The starting design is a 69-residue minibinder that lays its first two helices across the strands and neighbouring loops of its target, an archaeal AsnC/Lrp transcription regulator ligand binding domain-containing protein.

Target: MVIGITMVKVVHGQERSVYCSIKGKDGILDVYHIFGEYDFFVVLQAEGLVKLSELMENIQETHNVVLARTILVGWDSGLQEHPAAKAQV

Starting binder: SSPEVEFIREIIESLKGQPMALPVYKTMERLFQMQINQLDPNDPEDKKMIKELKGVVKELKELIAELEQ

Computed backbone of the complex, before any changes:
Amino acid sequence: MVIGITMVKVVHGQERSVYCSIKGKDGILDVYHIFGEYDFFVVLQAEGLVKLSELMENIQETHNVVLARTILVGWDSGLQEHPAAKAQV
Amino acid sequence: SSPEVEFIREIIESLKGQPMALPVYKTMERLFQMQINQLDPNDPEDKKMIKELKGVVKELKELIAELEQ
Repeated sequence: MVIGITMVKVVHGQERSVYCSIKGKDGILDVYHIFGEYDFFVVLQAEGLVKLSELMENIQETHNVVLARTILVGWDSGLQEHPAAKAQV
Repeated sequence: SSPEVEFIREIIESLKGQPMALPVYKTMERLFQMQINQLDPNDPEDKKMIKELKGVVKELKELIAELEQ
């Protein structure tokens, strides 16, 4: 499993709607509502970098999401493959 | 410092004084310690990142301790 942190900015006034959309997605571990440049601090988990990239893309394409920025944190061992060269989004 | 660590520090600063700061700081500390544990201390780039992330984790621990008083 690969772990990431995504910061999400949403359309003003749409925070609750976007929260529900994001929290319902497969691979979302935690969602915190924060104040400032970003509205949500999101912890992501996926089976590998391809699936993580698909989840990141899905979040960014969510209705009323203005932008999303992801930090790759690391990988959980088990049957994992090594991550591609610490890719950044 | 790296652009990634710079962004991490911006997040930490923006959270100061917010109601969700404590749980987010705890989450960040756990995740960045996990990242440190997976980096190769013998690789020059990873060694640099470990040093930067250890500074971040130390700051997070201090902030958490302050908020839990």

The binder's first helix rests on target M7, I34, Y38, F41, R69 and I71, and its second runs from target Y32 past I5 and I3 to W75. All structures and outcomes here are computed from models of the interface, not measured. Each trial alters the reference, meaning the best binder so far, and substitution positions are always the binder's.

What does I to W at position 11 do, where the first helix meets target M7 and F41? The design ranks lower. W11 reaches target I5, M7, R69 and I71 but leaves F41, while binder F7 loses three of its partners. The large ring probably crowds its neighbour out.

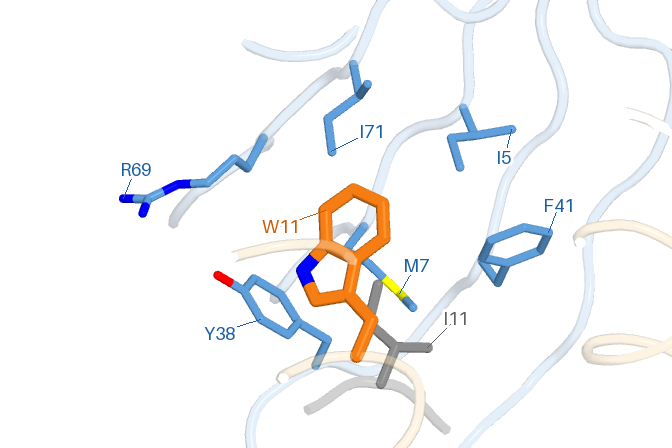
I to W at position 11 beside target M7, F41 and I71, with the old side chain gray, the new one orange and target residues blue. These views use one predicted model apiece and draw its polar contacts as dashes; some don't hold up in repeat predictions, and the text doesn't count them.

How do E to D at position 4, M to Y at 20 and V to L at 24 fare together? E4 touches target I71, M20 and V24 touch target Y32, and V24 also meets F41. The result is a predicted loss. D4 and L24 keep their partners, but Y20 only grazes target H33, and binder P23 and T27 lose target Y32. Poorer packing around that tyrosine may be responsible.

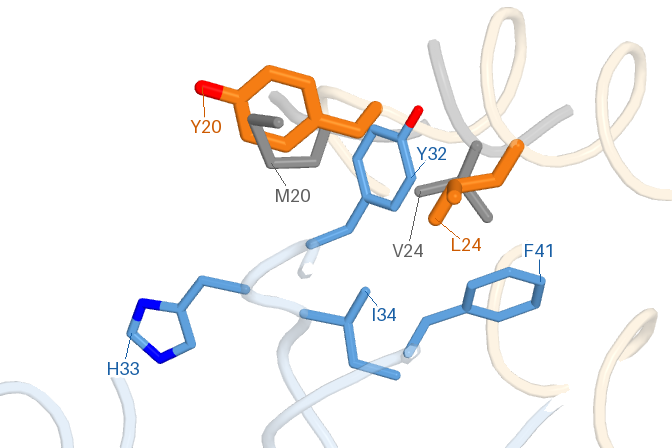
V to L at position 24 and M to Y at 20, with target Y32, H33 and F41.

What about F to Y at position 7, L to H at 39 and D to N at 46? F7 lies against target M7, Y38, R69 and I71, L39 has no steady partner, and D46 brushes target K86. This design ranks far lower. Y7 keeps the same neighbours, the other two have none, and binder M34 leaves target I3. Burying a hydroxyl could be costly, though the trial does not isolate that.

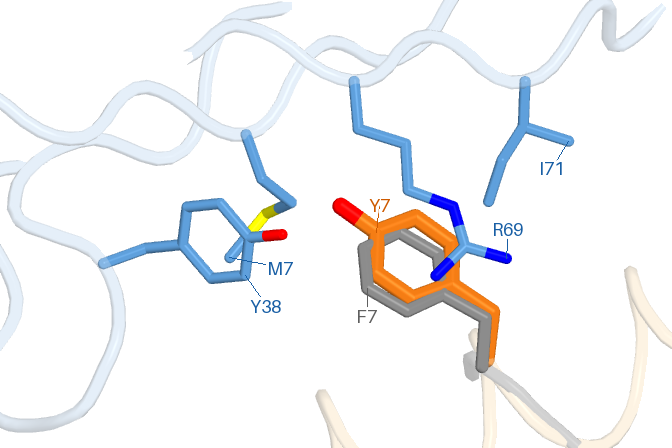
F to Y at position 7, with target M7, Y38, R69 and I71.

What follows from S to I at position 14 and E to A at 45? S14, in the first helix, skims target F35, while E45, in the third, lacks a steady partner. The pair is predicted to be advantageous and becomes the reference. I14 settles against target Y38, and A45 stays clear. The new hydrophobic contact is a plausible cause, although the two are not tested apart.

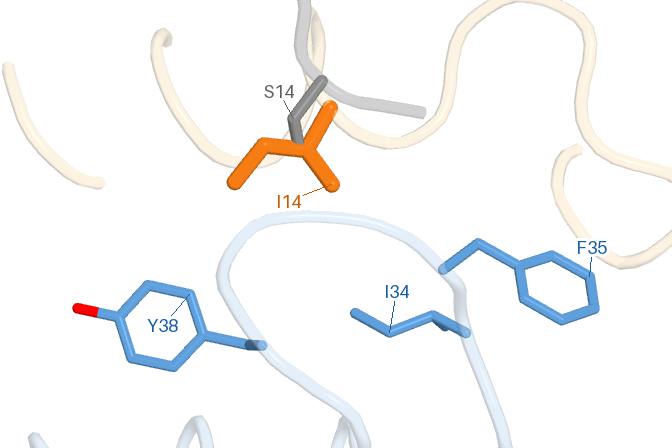
S to I at position 14, with target I34, F35 and Y38.

How does the binder take F to Y at position 32 and D to G at 46? F32 touches target I5, and D46 now forms a salt bridge with target K86. It is predicted to bind more weakly. The new tyrosine keeps I5 and adds target V73, but the salt bridge goes. That loss, or glycine's flexibility in a helix, may outweigh the added contact.

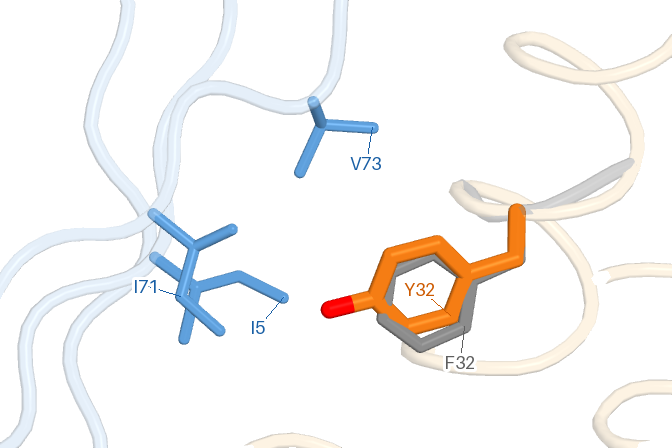
F to Y at position 32, with target I5, I71 and V73 and the old binder laid onto the new pose.

What happens with P to I at position 23, a second-helix residue resting on target Y32? The design ranks lower. Isoleucine touches the same tyrosine, so the contacts leave the loss unexplained.

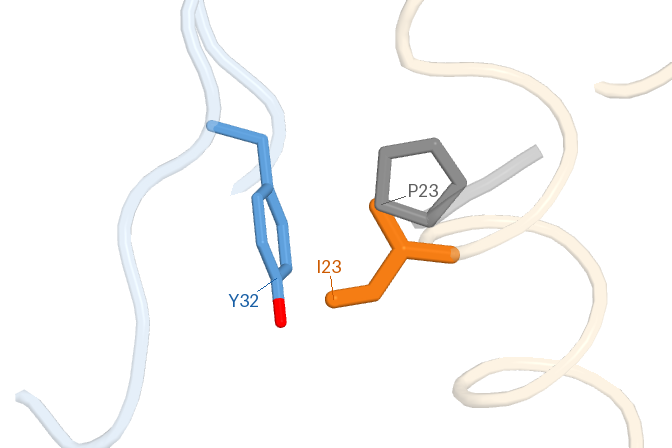
P to I at position 23, with target Y32.

And P to I at position 19, a loop residue with no steady target contact? This is a predicted gain and is carried forward. I19 has no steady partner either, but binder M20 shifts from target I34 and F35 to Y32. The effect is probably indirect, with the loop resettling once proline's constraint is gone.

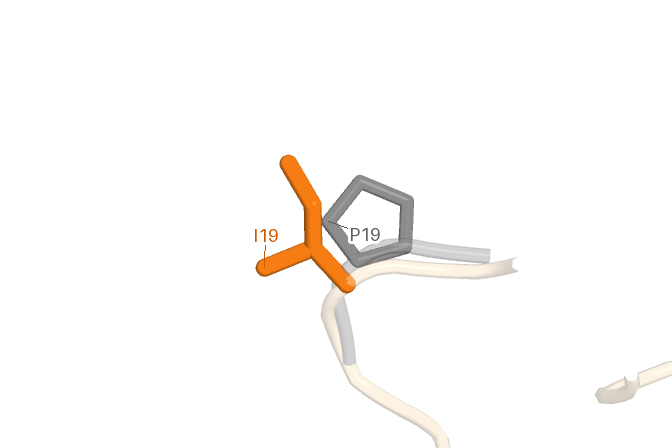
P to I at position 19, with no target residue close enough to be drawn.

What comes of I to Y at position 14, L to F at 15 and Q to M at 18? I14 touches target Y38, L15 touches target I34, and Q18 lies against target F35, hydrogen bonding to its backbone. The set is predicted to be severely damaging, and no reliable binding pose emerges. Two bulky rings may not fit, and methionine cannot replace glutamine's hydrogen bond.

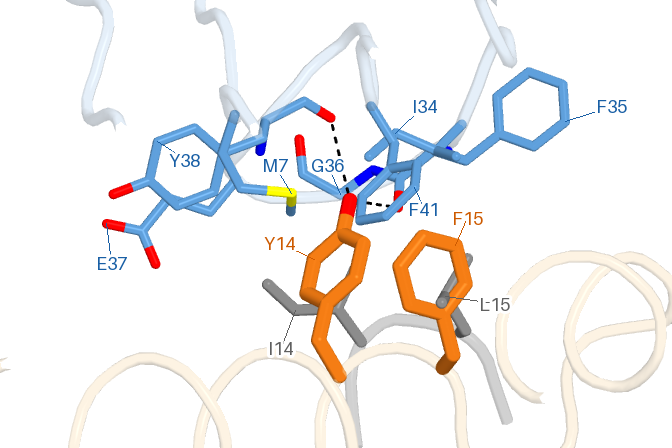
I to Y at position 14 and L to F at 15, with target I34, F35, Y38 and F41.

How do L to D at position 15 and L to F at 31 fare? The first leucine meets target I34, and the second sits among target I3, I5 and V43. The design ranks far lower, with no dependable placement. Either a charge against a hydrophobic surface or a ring in a tight space could account for it.

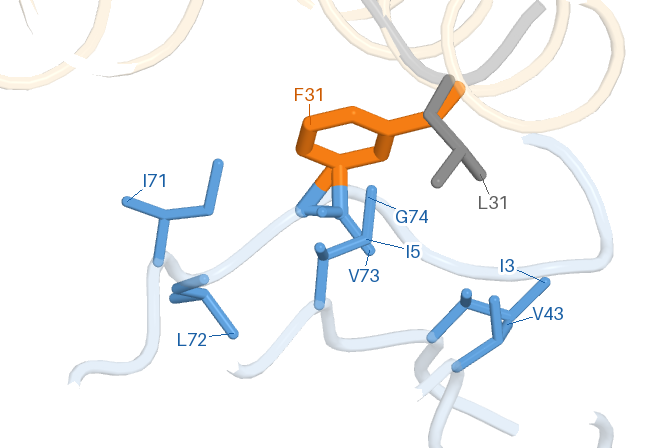
L to F at position 31, with target I3, I5, V43 and V73.

What about V to L at position 24 and L to I at 31? V24 touches target Y32 and F41, and L31 touches target I3, I5 and V43. The predicted loss is large. L24 keeps its partners, I31 trades V43 for V73, and binder L15 and M20 lose target I34 and Y32 respectively. Side-chain shape seems to matter even when hydrophobicity is preserved.

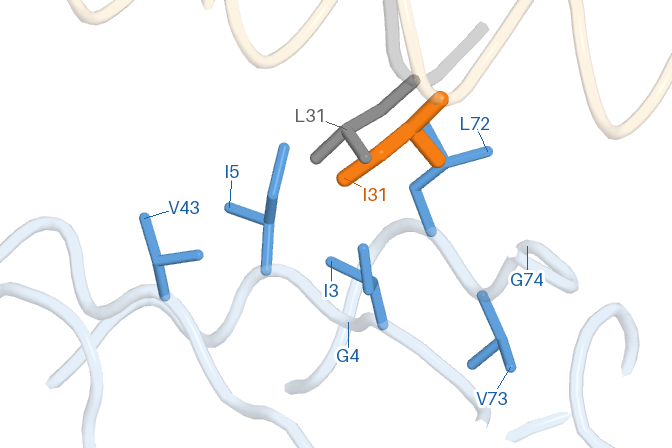
L to I at position 31, with target I3, I5, V43 and V73.

What does T to F at position 27 do, where threonine hydrogen bonds to target Y32? The binder is predicted to bind much more weakly. The bond disappears, F27 takes target V43 from binder L31, and binder F32 slides from target I5 to V73. The ring probably disturbs the seating of the second helix.

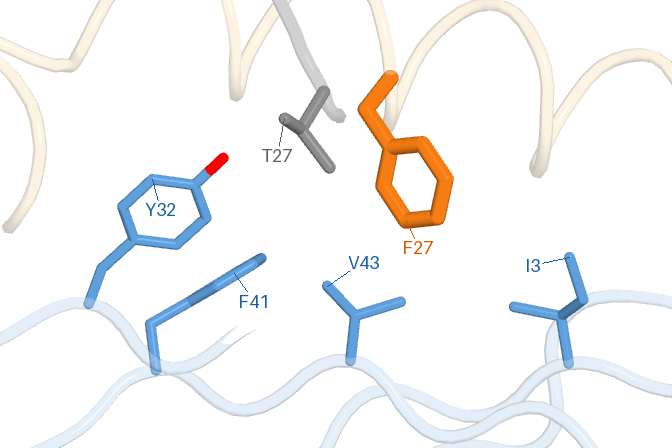
T to F at position 27, with target Y32, F41 and V43.

What if the substitution is F to M at position 7, whose ring touches target M7, Y38, R69 and I71? The design ranks far lower. Methionine keeps three partners but loses Y38, and binder D46 loses its salt bridge. A flexible chain apparently fills this site less well than a broad, flat ring.

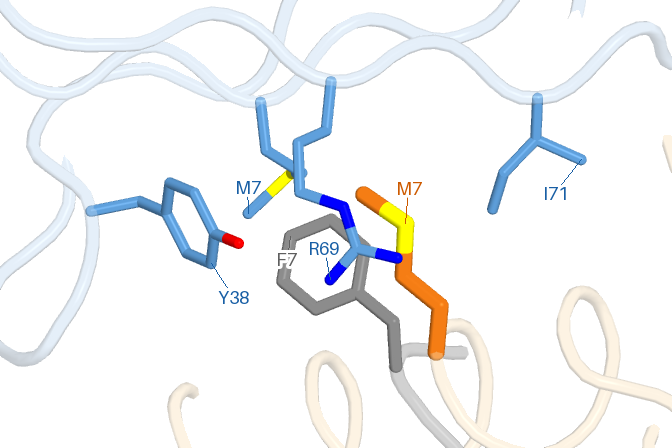
F to M at position 7, with target M7, Y38, R69 and I71.

How do P to N at position 3, E to R at 4 and L to F at 15 combine? P3 and E4 only graze target R69 and I71 respectively, and L15 meets target I34. Together they bring a large predicted loss. R4 hydrogen bonds to the backbone of target L72 and F15 adds target F41, but binder F32 leaves target I5 and D46 loses its salt bridge. The new contacts may come at the price of a shifted fit.

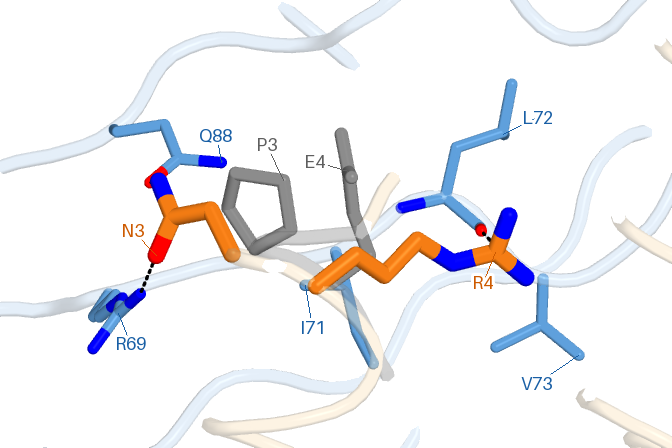
E to R at position 4 and P to N at 3, with target R69, I71 and L72 and the old binder laid onto the new pose.

What follows from F to Y at position 7, L to P at 15 and F to W at 32? F7 occupies its site by target M7 and Y38, L15 touches target I34, and F32 touches target I5. The design ranks far lower and cannot be placed with confidence. Proline may distort the first helix, though either enlarged ring could contribute.

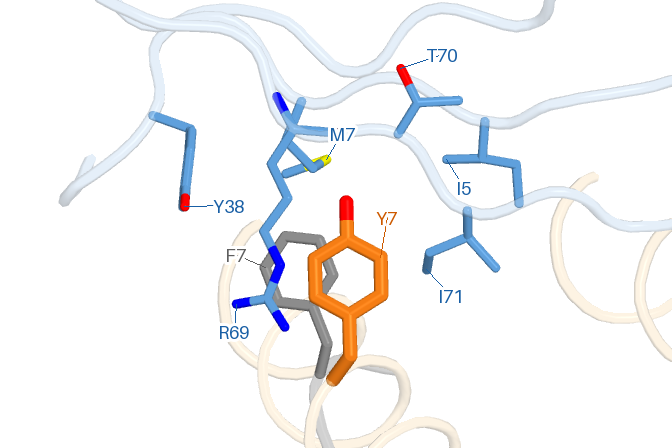
F to Y at position 7, with target M7, Y38, R69 and I71 and the variant laid onto the earlier design's pose.

What about R to W at position 9, L to V at 15 and V to I at 24? R9 has no steady partner, L15 meets target I34, and V24 meets target Y32 and F41. The binder is predicted to bind more tightly, and all three enter the reference. W9 makes no steady contact, while V15 and I24 keep the same partners. A subtly better fit is possible, but the contacts do not show which substitution helps.

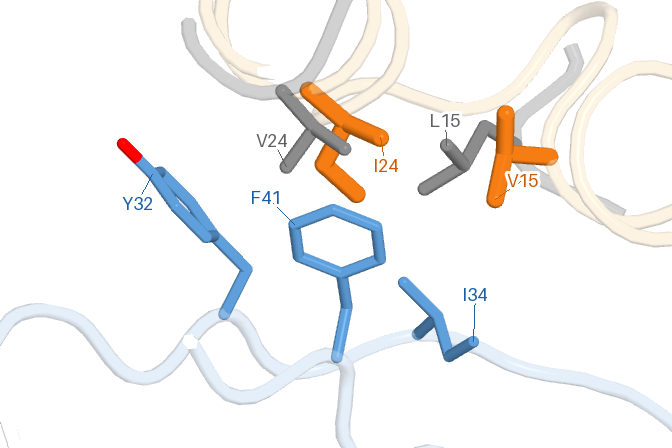
V to I at position 24 and L to V at 15, with target Y32, I34 and F41.

What does I to F at position 24 do, against target Y32 and F41? It is predicted to be strongly damaging, leaving no trustworthy pose. The space beside those two rings probably cannot hold a third.

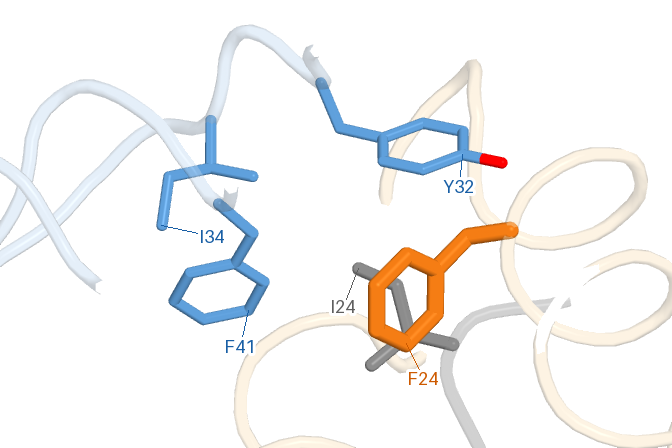
I to F at position 24, with target Y32, I34 and F41.

How do I to R at position 14, T to V at 27 and L to K at 31 fare? I14 touches target Y38, T27 now rests on target F41, and L31 touches target I3 and I5. The design ranks far lower, without a settled pose. Placing charges at hydrophobic contacts is a likely cause, and valine's part cannot be separated out.

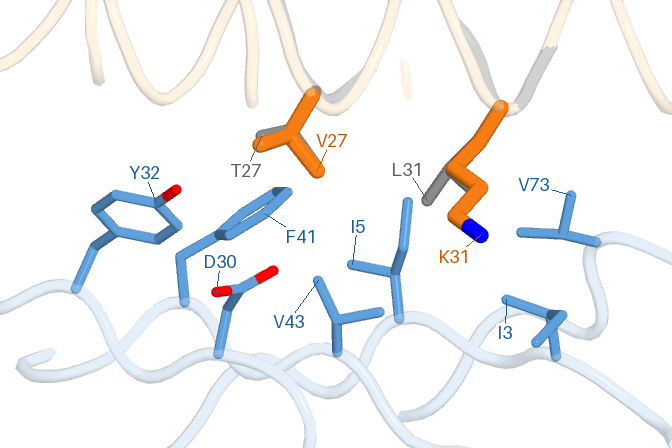
L to K at position 31 and T to V at 27, with target I3, I5, Y32 and F41 and the variant laid onto the earlier design's pose.

The best design overall carries R to W at position 9, S to I at 14, L to V at 15, P to I at 19, V to I at 24 and E to A at 45. It ranks far higher than the start and has a confidently predicted interface, although binder E10 lies near the like-charged target E37.

Final binder: SSPEVEFIWEIIEIVKGQIMALPIYKTMERLFQMQINQLDPNDPADKKMIKELKGVVKELKELIAELEQ

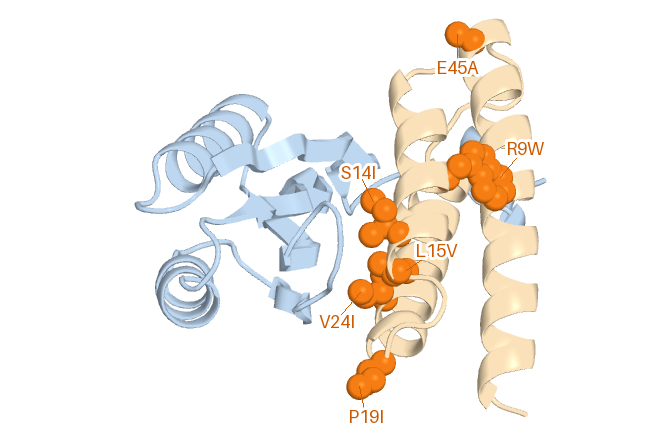
The whole final complex, with the target pale blue, the binder pale orange and side chains that differ from the start as orange spheres.

For this target, the predictions favor closely fitted hydrophobic side chains. On the binder's first helix, that means phenylalanine at 7 against target M7, Y38, R69 and I71, with compact aliphatic residues at 11, 14 and 15 against target F41, Y38 and I34. On the second, it means proline at 23 and valine or isoleucine at 24 by target Y32, a small residue such as threonine at 27, and leucine at 31 and phenylalanine at 32 over target I5. Binder Q18, Q35 and Q38 retain hydrogen bonds to the backbone of target F35, V73 and W75, though none is tested alone.

The predictions most clearly disfavor large rings at binder positions 11, 24 and 27, methionine at 7 and isoleucine at 23. Combined substitutions also caution against charges at 14, 15 or 31, proline at 15, and extra contacts that displace existing ones.